# A nanobody against a bacterial lactoylglutathione lyase-like protein

A tryptophan on one of the target's strands was the most distinctive residue of this site, lying near other aromatic rings, several glutamates and glycine-containing loops. The target was a bacterial lactoylglutathione lyase-like protein, and the binder a nanobody.

Target sequence: MRLLTALLAAALIAGCASNERTAPMATVGLVKIPVTDLAKAAAFYRESLGLKEEFAVVEYGWAQYETGAVPLCLYVPGKGGGNGVPGHCDSVHLVVENAAAFHDEVAKRCKSPVGAVMKSDDGGVFFEIRDPDGNTIKVMQRGK

Starting nanobody: EVQLVESGGGLVQAGGSLRLSCVASGINSPLLFMAWYRQPPGNERDWVATINGDMLFYADSVKGRFTVSRDNAKNTLYLQMNSLEPEDTATYYCWDRLRRIWGQGTLVTVSS

Here is the predicted structure of the unmutated complex.
Amino acid sequence: MRLLTALLAAALIAGCASNERTAPMATVGLVKIPVTDLAKAAAFYRESLGLKEEFAVVEYGWAQYETGAVPLCLYVPGKGGGNGVPGHCDSVHLVVENAAAFHDEVAKRCKSPVGAVMKSDDGGVFFEIRDPDGNTIKVMQRGK
Amino acid sequence: EVQLVESGGGLVQAGGSLRLSCVASGINSPLLFMAWYRQPPGNERDWVATINGDMLFYADSVKGRFTVSRDNAKNTLYLQMNSLEPEDTATYYCWDRLRRIWGQGTLVTVSS
């Protein structure tokens, strides 16, 4: 009366469902937003949006934020970082755990209007805000 | 396991030079997005320098005195520190942005 039932070592597959496909041929290294006044724009991303600033250097016209593996960056056109048009960038989306809560915190800190919290046709929750140059940031809720 | 190990710290007189190394192990790809930070005794960690691919950025306090470089064949990031001042006294850390890992630090003490 001894059954060595090797309970399969429950290597609990703890896990994030990983994608086991081959590594991509390329990855995004950074995204950058053209701005006119680096100090003013950096203050918006640091203070109004509450992003952790890695650094901002006015002389270089560059600022950089902790947004995961791909930093969100700011640059002043014509200083070697690019030639974009300040106010015309709408390509950056931030993902947060709770968009309505994040909206309320941003609205407390931001001195300019913050877009209303909206719901897309597929049930996604988001809002938009403009930086000092008029570039658009969309903030989207994770999980929808 | 991926690790960053800094070395080259020590005691040096003001006006002197040191070269810090940050050796990456367990990595088989280039050190493209790296930074140096420092933490003075009893203070917050301060940014020193960043290498973003081919772009180099330096804090105002070190510009002209410090140089970041890398040798991808050796998986090593360098910080050449010249004209050292007592205010440069700190523990120096390297940071790999892509992998989001810190080294353990190397102490630099600059005496007057």
């Amino acid at each position: 009366m001894r059954l060595l039932t090797a309970l399969l070592a429950a290597a609990l597959i703890a896990g994030c469902a990983s994608n086991e496909r081959t590594a991509p041929m390329a990855t995004v290294g950074l995204v950058k937003i053209p701005v006119t006044d680096l100090a003013k724009a950096a203050a918006f991303y640091r203070e109004s949006l509450g992003l952790k600033e890695e650094f901002a250097v006015v002389e270089y016209g560059w600022a950089q934020y902790e947004t995961g593996a791909v930093p969100l960056c700011l640059y002043v056109p014509g200083k070697g970082g690019g030639n974009g048009v300040p106010g015309h960038c709408d390509s950056v989306h931030l993902v947060v755990e709770n968009a309505a809560a994040f909206h309320d915190e941003v609205a407390k800190r931001c001195k300019s209007p913050v877009g209303a919290v909206m719901k897309s046709d597929d049930g996604g929750v988001f809002f938009e805000i403009r930086d000092p140059d008029g570039n658009t940031i969309k903030v989207m809720q994770r999980g929808k | 396991e991926v690790q960053l190990v800094e070395s080259g710290g020590g005691l040096v007189q003001a006006g002197g030079s040191l070269r810090l190394s940050c050796v990456a192990s367990g990595i088989n790809s280039p050190l493209l997005f790296m930074a140096w930070y420092r933490q003075p005794p009893g203070n917050e960690r301060d940014w020193v320098a960043t290498i973003n691919g081919d772009m180099l950025f330096y804090a105002d306090s070190v510009k002209g005195r410090f140089t970041v470089s890398r040798d991808n064949a050796k998986n090593t990031l360098y910080l050449q520190m010249n004209s050292l001042e007592p205010e440069d006294t700190a523990t120096y850390y390297c940071w790999d942005r892509l992998r989001r890992i810190w080294g353990q630090g190397t102490l630099v003490t600059v005496s007057s």

All structures and binding outcomes were computed, and none was measured. Numbering runs sequentially along each chain, with no antibody scheme. Every substitution was in the binder, and each variant was compared with the baseline, the best design up to that point.

## F57N+R97W

Phe57 in CDR2 lay against the target's Phe55, Tyr60 and Trp62. Arg97 in CDR3 formed a salt bridge with target Glu54, touched Pro71 and hydrogen-bonded to the backbone of Gly68 and Ala69. It would seem that F57N+R97W left predicted affinity about where it was, and the baseline stayed.

The binder adopted a different pose, with Asn57 reaching target Tyr60 and Lys79. Trp97 took over the aromatic patch that Phe57 had covered, which may have offset the losses.

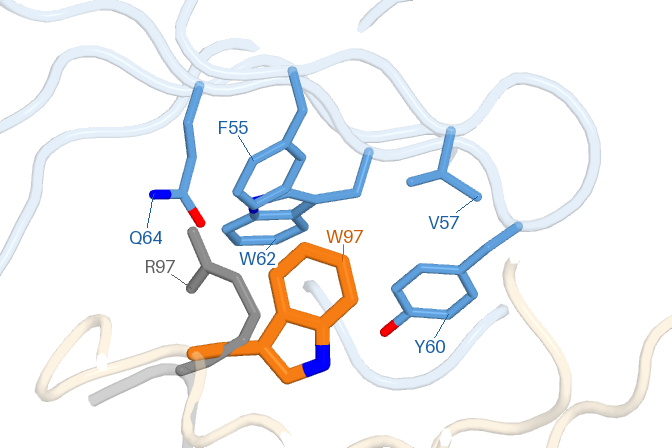
R97W near target Phe55, Tyr60 and Trp62, with the old binder laid onto the new pose (old side chain gray, new orange, target residues blue). Only one of the repeated predictions is pictured each time, with dashes for its possible hydrogen bonds; a bond that most other predictions lack is treated as absent in the text.

## F57W+R100H

Phe57 covered the aromatic patch, while Arg100 in CDR3 paired with target Glu66 and hydrogen-bonded to the Gly68 backbone. Predicted affinity for F57W+R100H was severely compromised.

No reliable pose emerged. Tryptophan may have crowded the patch, or the shorter, mostly neutral histidine may have lost the salt bridge.

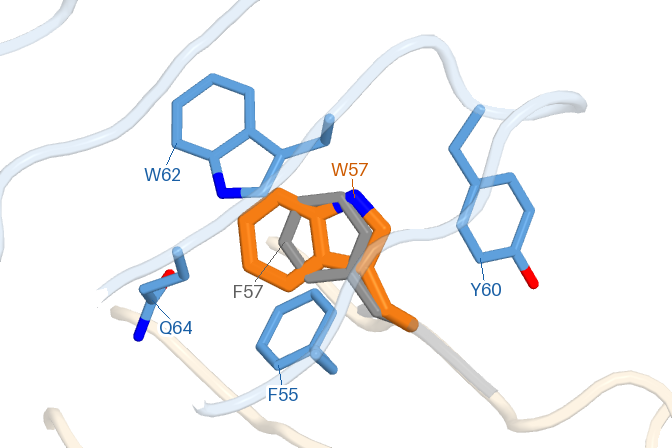
F57W near target Phe55, Tyr60 and Trp62, with the variant laid onto the earlier pose.

## T50P+R100Y

Thr50 in CDR2 touched target Phe55, and Arg100 held Glu66 and Gly68. The T50P+R100Y variant was expected to bind less tightly than the baseline.

Pro50 still met Phe55. Tyr100 hydrogen-bonded to Glu66 but offered no charge and lost the backbone bond. That could explain the decline, as could proline straining the binder's strand.

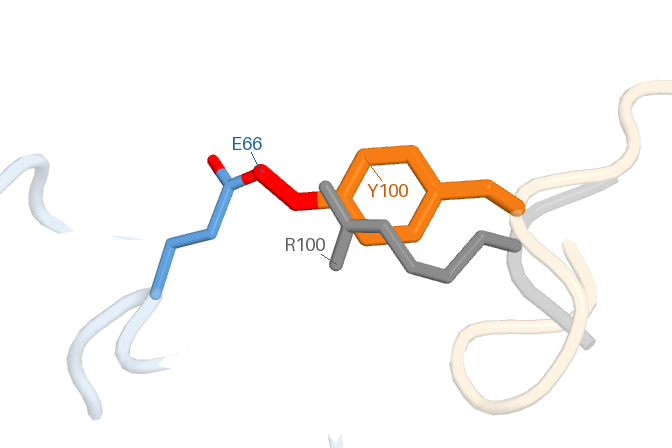
R100Y beside target Glu66, with the old binder laid onto the new pose.

## Y58V+R100E

Tyr58 in CDR2 only grazed target Val57 and Tyr60, whereas Arg100 made its salt bridge. Relative to the baseline, Y58V+R100E was predicted to bind worse.

Val58 had no consistent contact, and Glu100 hydrogen-bonded to the target's Ala69 backbone. Losing the pairing with Glu66 plausibly outweighed the relief of a repulsion between binder Asp60 and target Glu59.

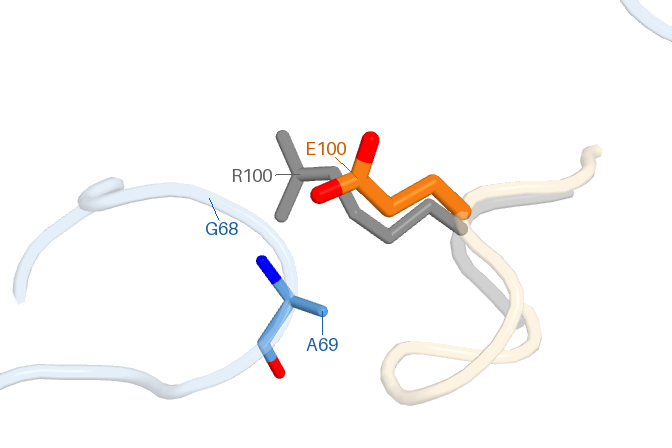
R100E near target Gly68 and Ala69, with the old binder laid onto the new pose.

## F33M+L98V

Phe33 in CDR1 rested on target Gly29, and Leu98 in CDR3 brushed Ala69. In this binder, F33M+L98V boosted predicted binding and became the baseline.

Met33 reached target Leu30 and Pro71, while Val98 remained marginal. A flexible side chain may have fitted that hydrophobic surface better than a rigid ring, although neither substitution was tested alone.

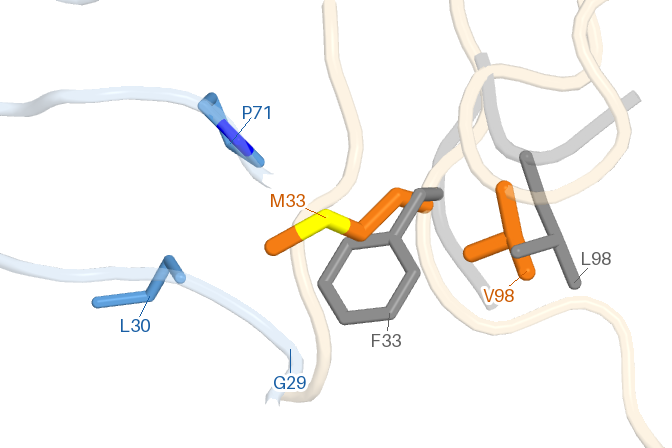
F33M+L98V with target Gly29, Leu30 and Pro71.

## M55L+R100L

Met55 in CDR2 touched target Trp62, and Arg100 engaged Glu66, Gly68 and Ala69. It would seem that M55L+R100L left predicted affinity far lower.

Leu55 kept its Trp62 contact, but Leu100 retained only a nonpolar touch on Gly68. The missing salt bridge and hydrogen bond were the likelier cause.

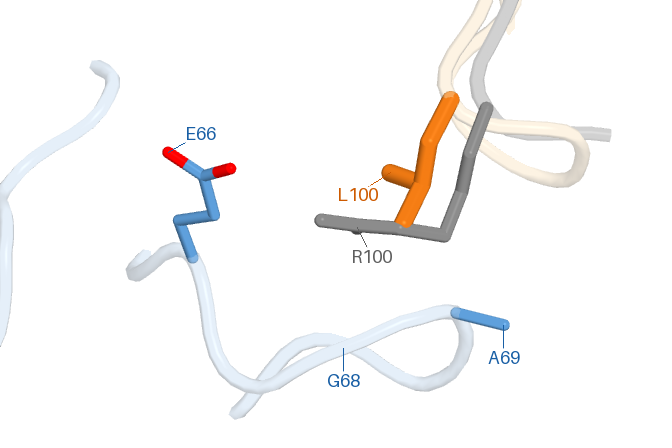
R100L near target Glu66, Gly68 and Ala69.

## R97G+V98T

Arg97 linked target Glu54 to the loop around Gly68, while Val98 skimmed Ala69. The predicted affinity of R97G+V98T was badly compromised.

The complex could not be modelled with confidence. Glycine removed the whole arginine side chain and probably loosened CDR3, a larger change than swapping valine for similarly shaped threonine.

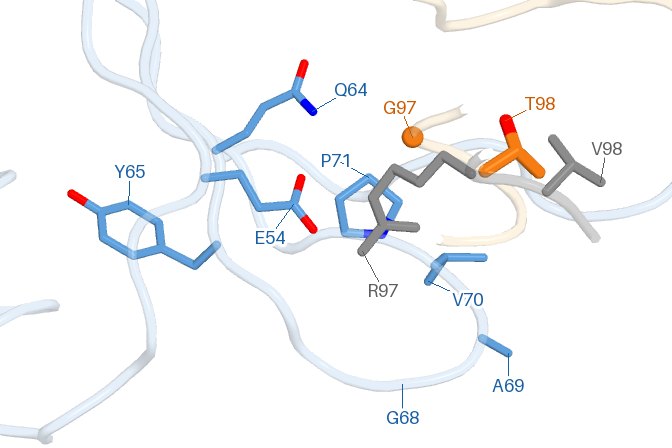
R97G+V98T near target Glu54, Gly68, Ala69 and Pro71.

## L32W+N52I

Leu32 in CDR1 had no lasting target contact, and Asn52 in CDR2 hydrogen-bonded to target Gln64. The L32W+N52I variant was expected to bind more tightly than the baseline, which it replaced.

Trp32 lay across target Gly29 and Leu30, and Ile52 met Trp62. Together they apparently buried enough nonpolar surface to repay the lost hydrogen bond. Glycine, lacking a side chain, can let a broad ring approach the backbone closely.

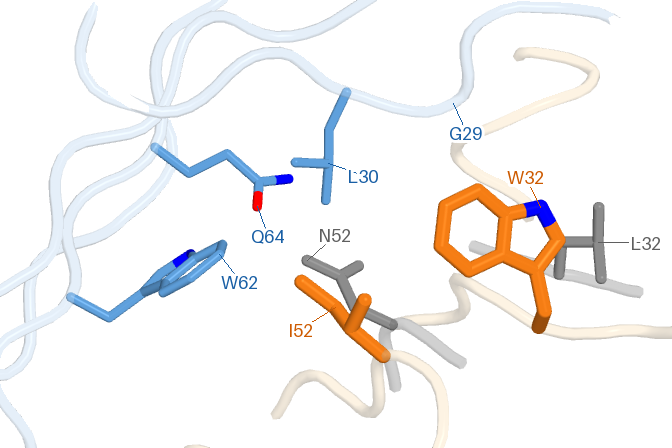
L32W+N52I with target Gly29, Leu30, Trp62 and Gln64.

## W32F+M33L

Trp32 covered target Gly29 and Leu30, and Met33 spanned Leu30 and Pro71. Relative to the baseline, W32F+M33L probably bound worse, according to the prediction.

Phe32 kept both partners, but Leu33 reached only Pro71. The smaller ring and shorter reach likely covered less surface, even though Arg97 gained a hydrogen bond to the target's Tyr65 backbone.

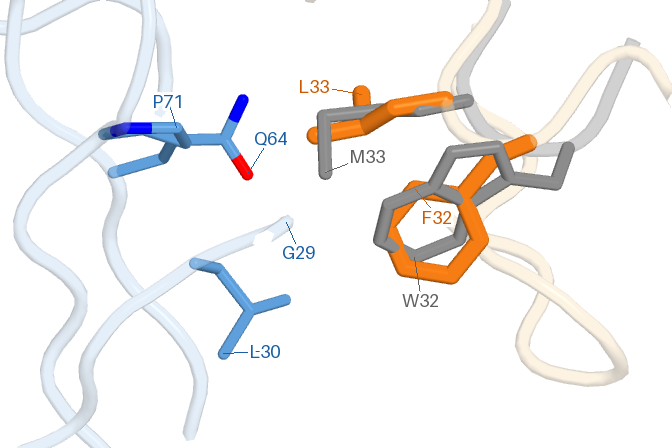
W32F+M33L with target Gly29, Leu30 and Pro71.

## W32G+R97V

Trp32 sat over target Gly29 and Leu30, and Arg97 paired with Glu54. In this binder, W32G+R97V sharply reduced predicted binding.

No dependable pose was found. The variant stripped away both a broad ring and a charged hydrogen-bond donor, and either loss might have sufficed.

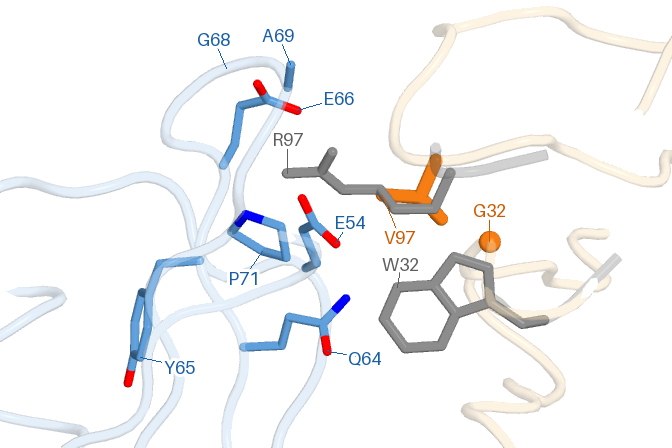
W32G+R97V near target Glu54, Gly68, Ala69 and Pro71, with the variant laid onto the earlier pose.

## F57V+R97Q

Phe57 contacted target Phe55, Val57, Tyr60 and Trp62, while Arg97 held Glu54 and the neighbouring loop. It would seem that F57V+R97Q left predicted affinity much lower.

The binder's placement was uncertain. Glutamine can donate hydrogen bonds but cannot form a salt bridge, and valine may have been too short to span the patch.

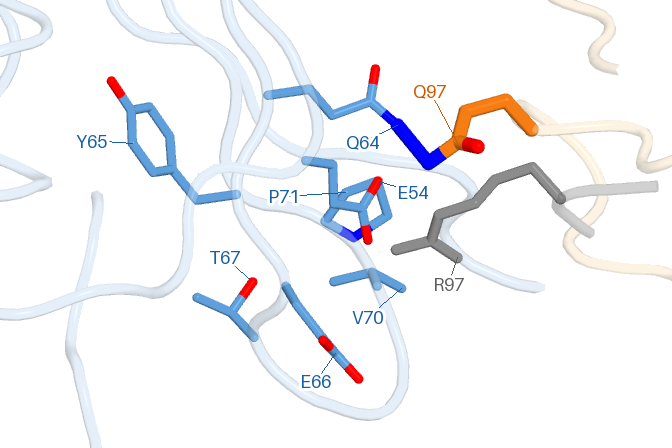
R97Q near target Glu54, Gln64, Tyr65 and Pro71.

## L56E+F57L

Leu56 in CDR2 grazed target Tyr60, next to Phe57 on the aromatic patch. Predicted affinity for L56E+F57L was essentially unaltered, so the baseline was kept.

Glu56 made no stable contact, and Leu57 preserved all of phenylalanine's partners. This suggested that a suitably shaped hydrophobic side chain could serve here without being aromatic.

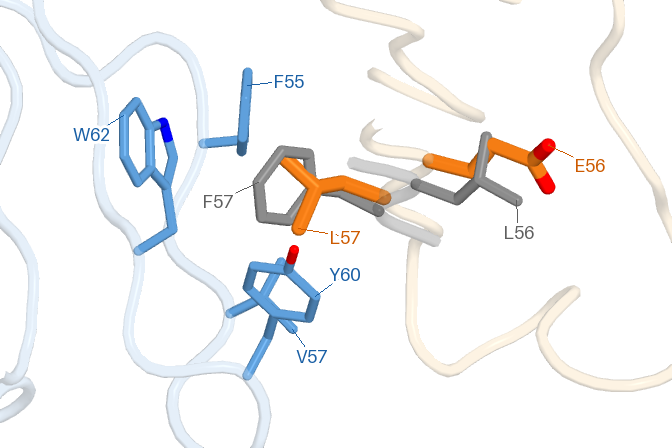
L56E+F57L with target Phe55, Val57, Tyr60 and Trp62.

## M33W+Y58R

Met33 lay against target Leu30 and Pro71, and Tyr58 made slight contact with Val57. The M33W+Y58R variant was expected to bind far less tightly than the baseline.

Modelling gave no trustworthy pose. Tryptophan may have been too bulky for methionine's space, though an effect of Arg58 could not be excluded.

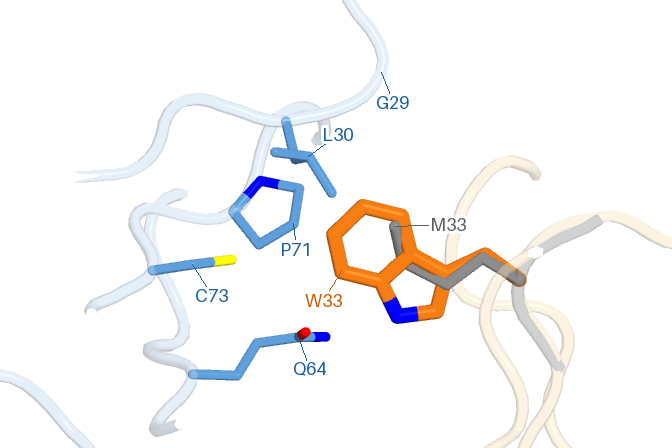
M33W near target Gly29, Leu30 and Pro71, with the variant laid onto the earlier pose.

## L56E+V98L

Leu56 skimmed target Tyr60, and Val98 by now had no regular partner. Relative to the baseline, L56E+V98L was predicted to bind better, and it was carried forward.

Glu56 stayed peripheral, while the restored Leu98 reached target Gly29. Leucine's extra length was a plausible cause, but it was not isolated. Its earlier removal had also accompanied a gain, so its value may have depended on the intervening CDR1 changes.

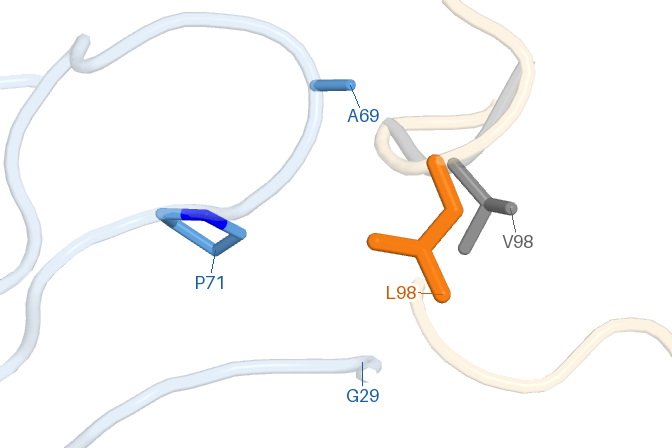
V98L near target Gly29, Ala69 and Pro71.

## M33S+F57I

Met33 touched target Leu30 and Pro71, and Phe57 covered the aromatic patch. In this binder, M33S+F57I greatly reduced predicted binding.

No convincing complex resulted. Serine was probably too small and polar to replace methionine, and isoleucine, branched close to the backbone, may have fitted less well than leucine had.

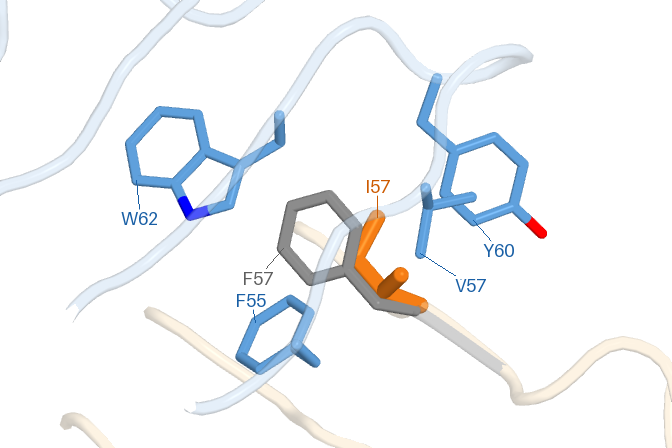
F57I near target Phe55, Val57, Tyr60 and Trp62, with the variant laid onto the earlier pose.

## The resulting design

The best design carried L32W+F33M+N52I+L56E, with position 98 back at leucine. It was predicted to bind far better than the starting nanobody, through a confidently modelled interface.

Final nanobody: EVQLVESGGGLVQAGGSLRLSCVASGINSPLWMMAWYRQPPGNERDWVATIIGDMEFYADSVKGRFTVSRDNAKNTLYLQMNSLEPEDTATYYCWDRLRRIWGQGTLVTVSS

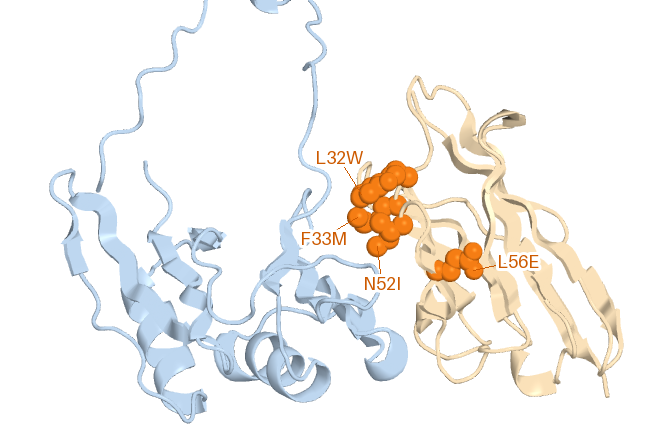
The whole final complex, with the target pale blue, the binder pale orange and side chains that differ from the start as orange spheres.

## What the target wanted

The predictions favored nonpolar cover on two target surfaces. Around Gly29, Leu30 and Pro71, they preferred the binder's broad Trp32, flexible Met33 and Leu98. The patch of Phe55, Val57, Tyr60 and Trp62 was covered by binder Trp47, Thr50, Ile52, Met55 and Phe57, with leucine apparently acceptable at 57.

They also favored positive charges opposite the target's glutamates: Arg97 at Glu54 and Arg100 at Glu66, both also bonding to loop backbone. Binder Lys63 paired with target Glu59 but was never varied.

Every variant lacking Arg100 fared worse, and losing Arg97 was tolerated only in a different pose. Other changes to avoid were shrinking position 32, moving 33 away from methionine, and placing tryptophan, valine or isoleucine at 57. Because substitutions came in pairs, these preferences remained inferences about individual positions.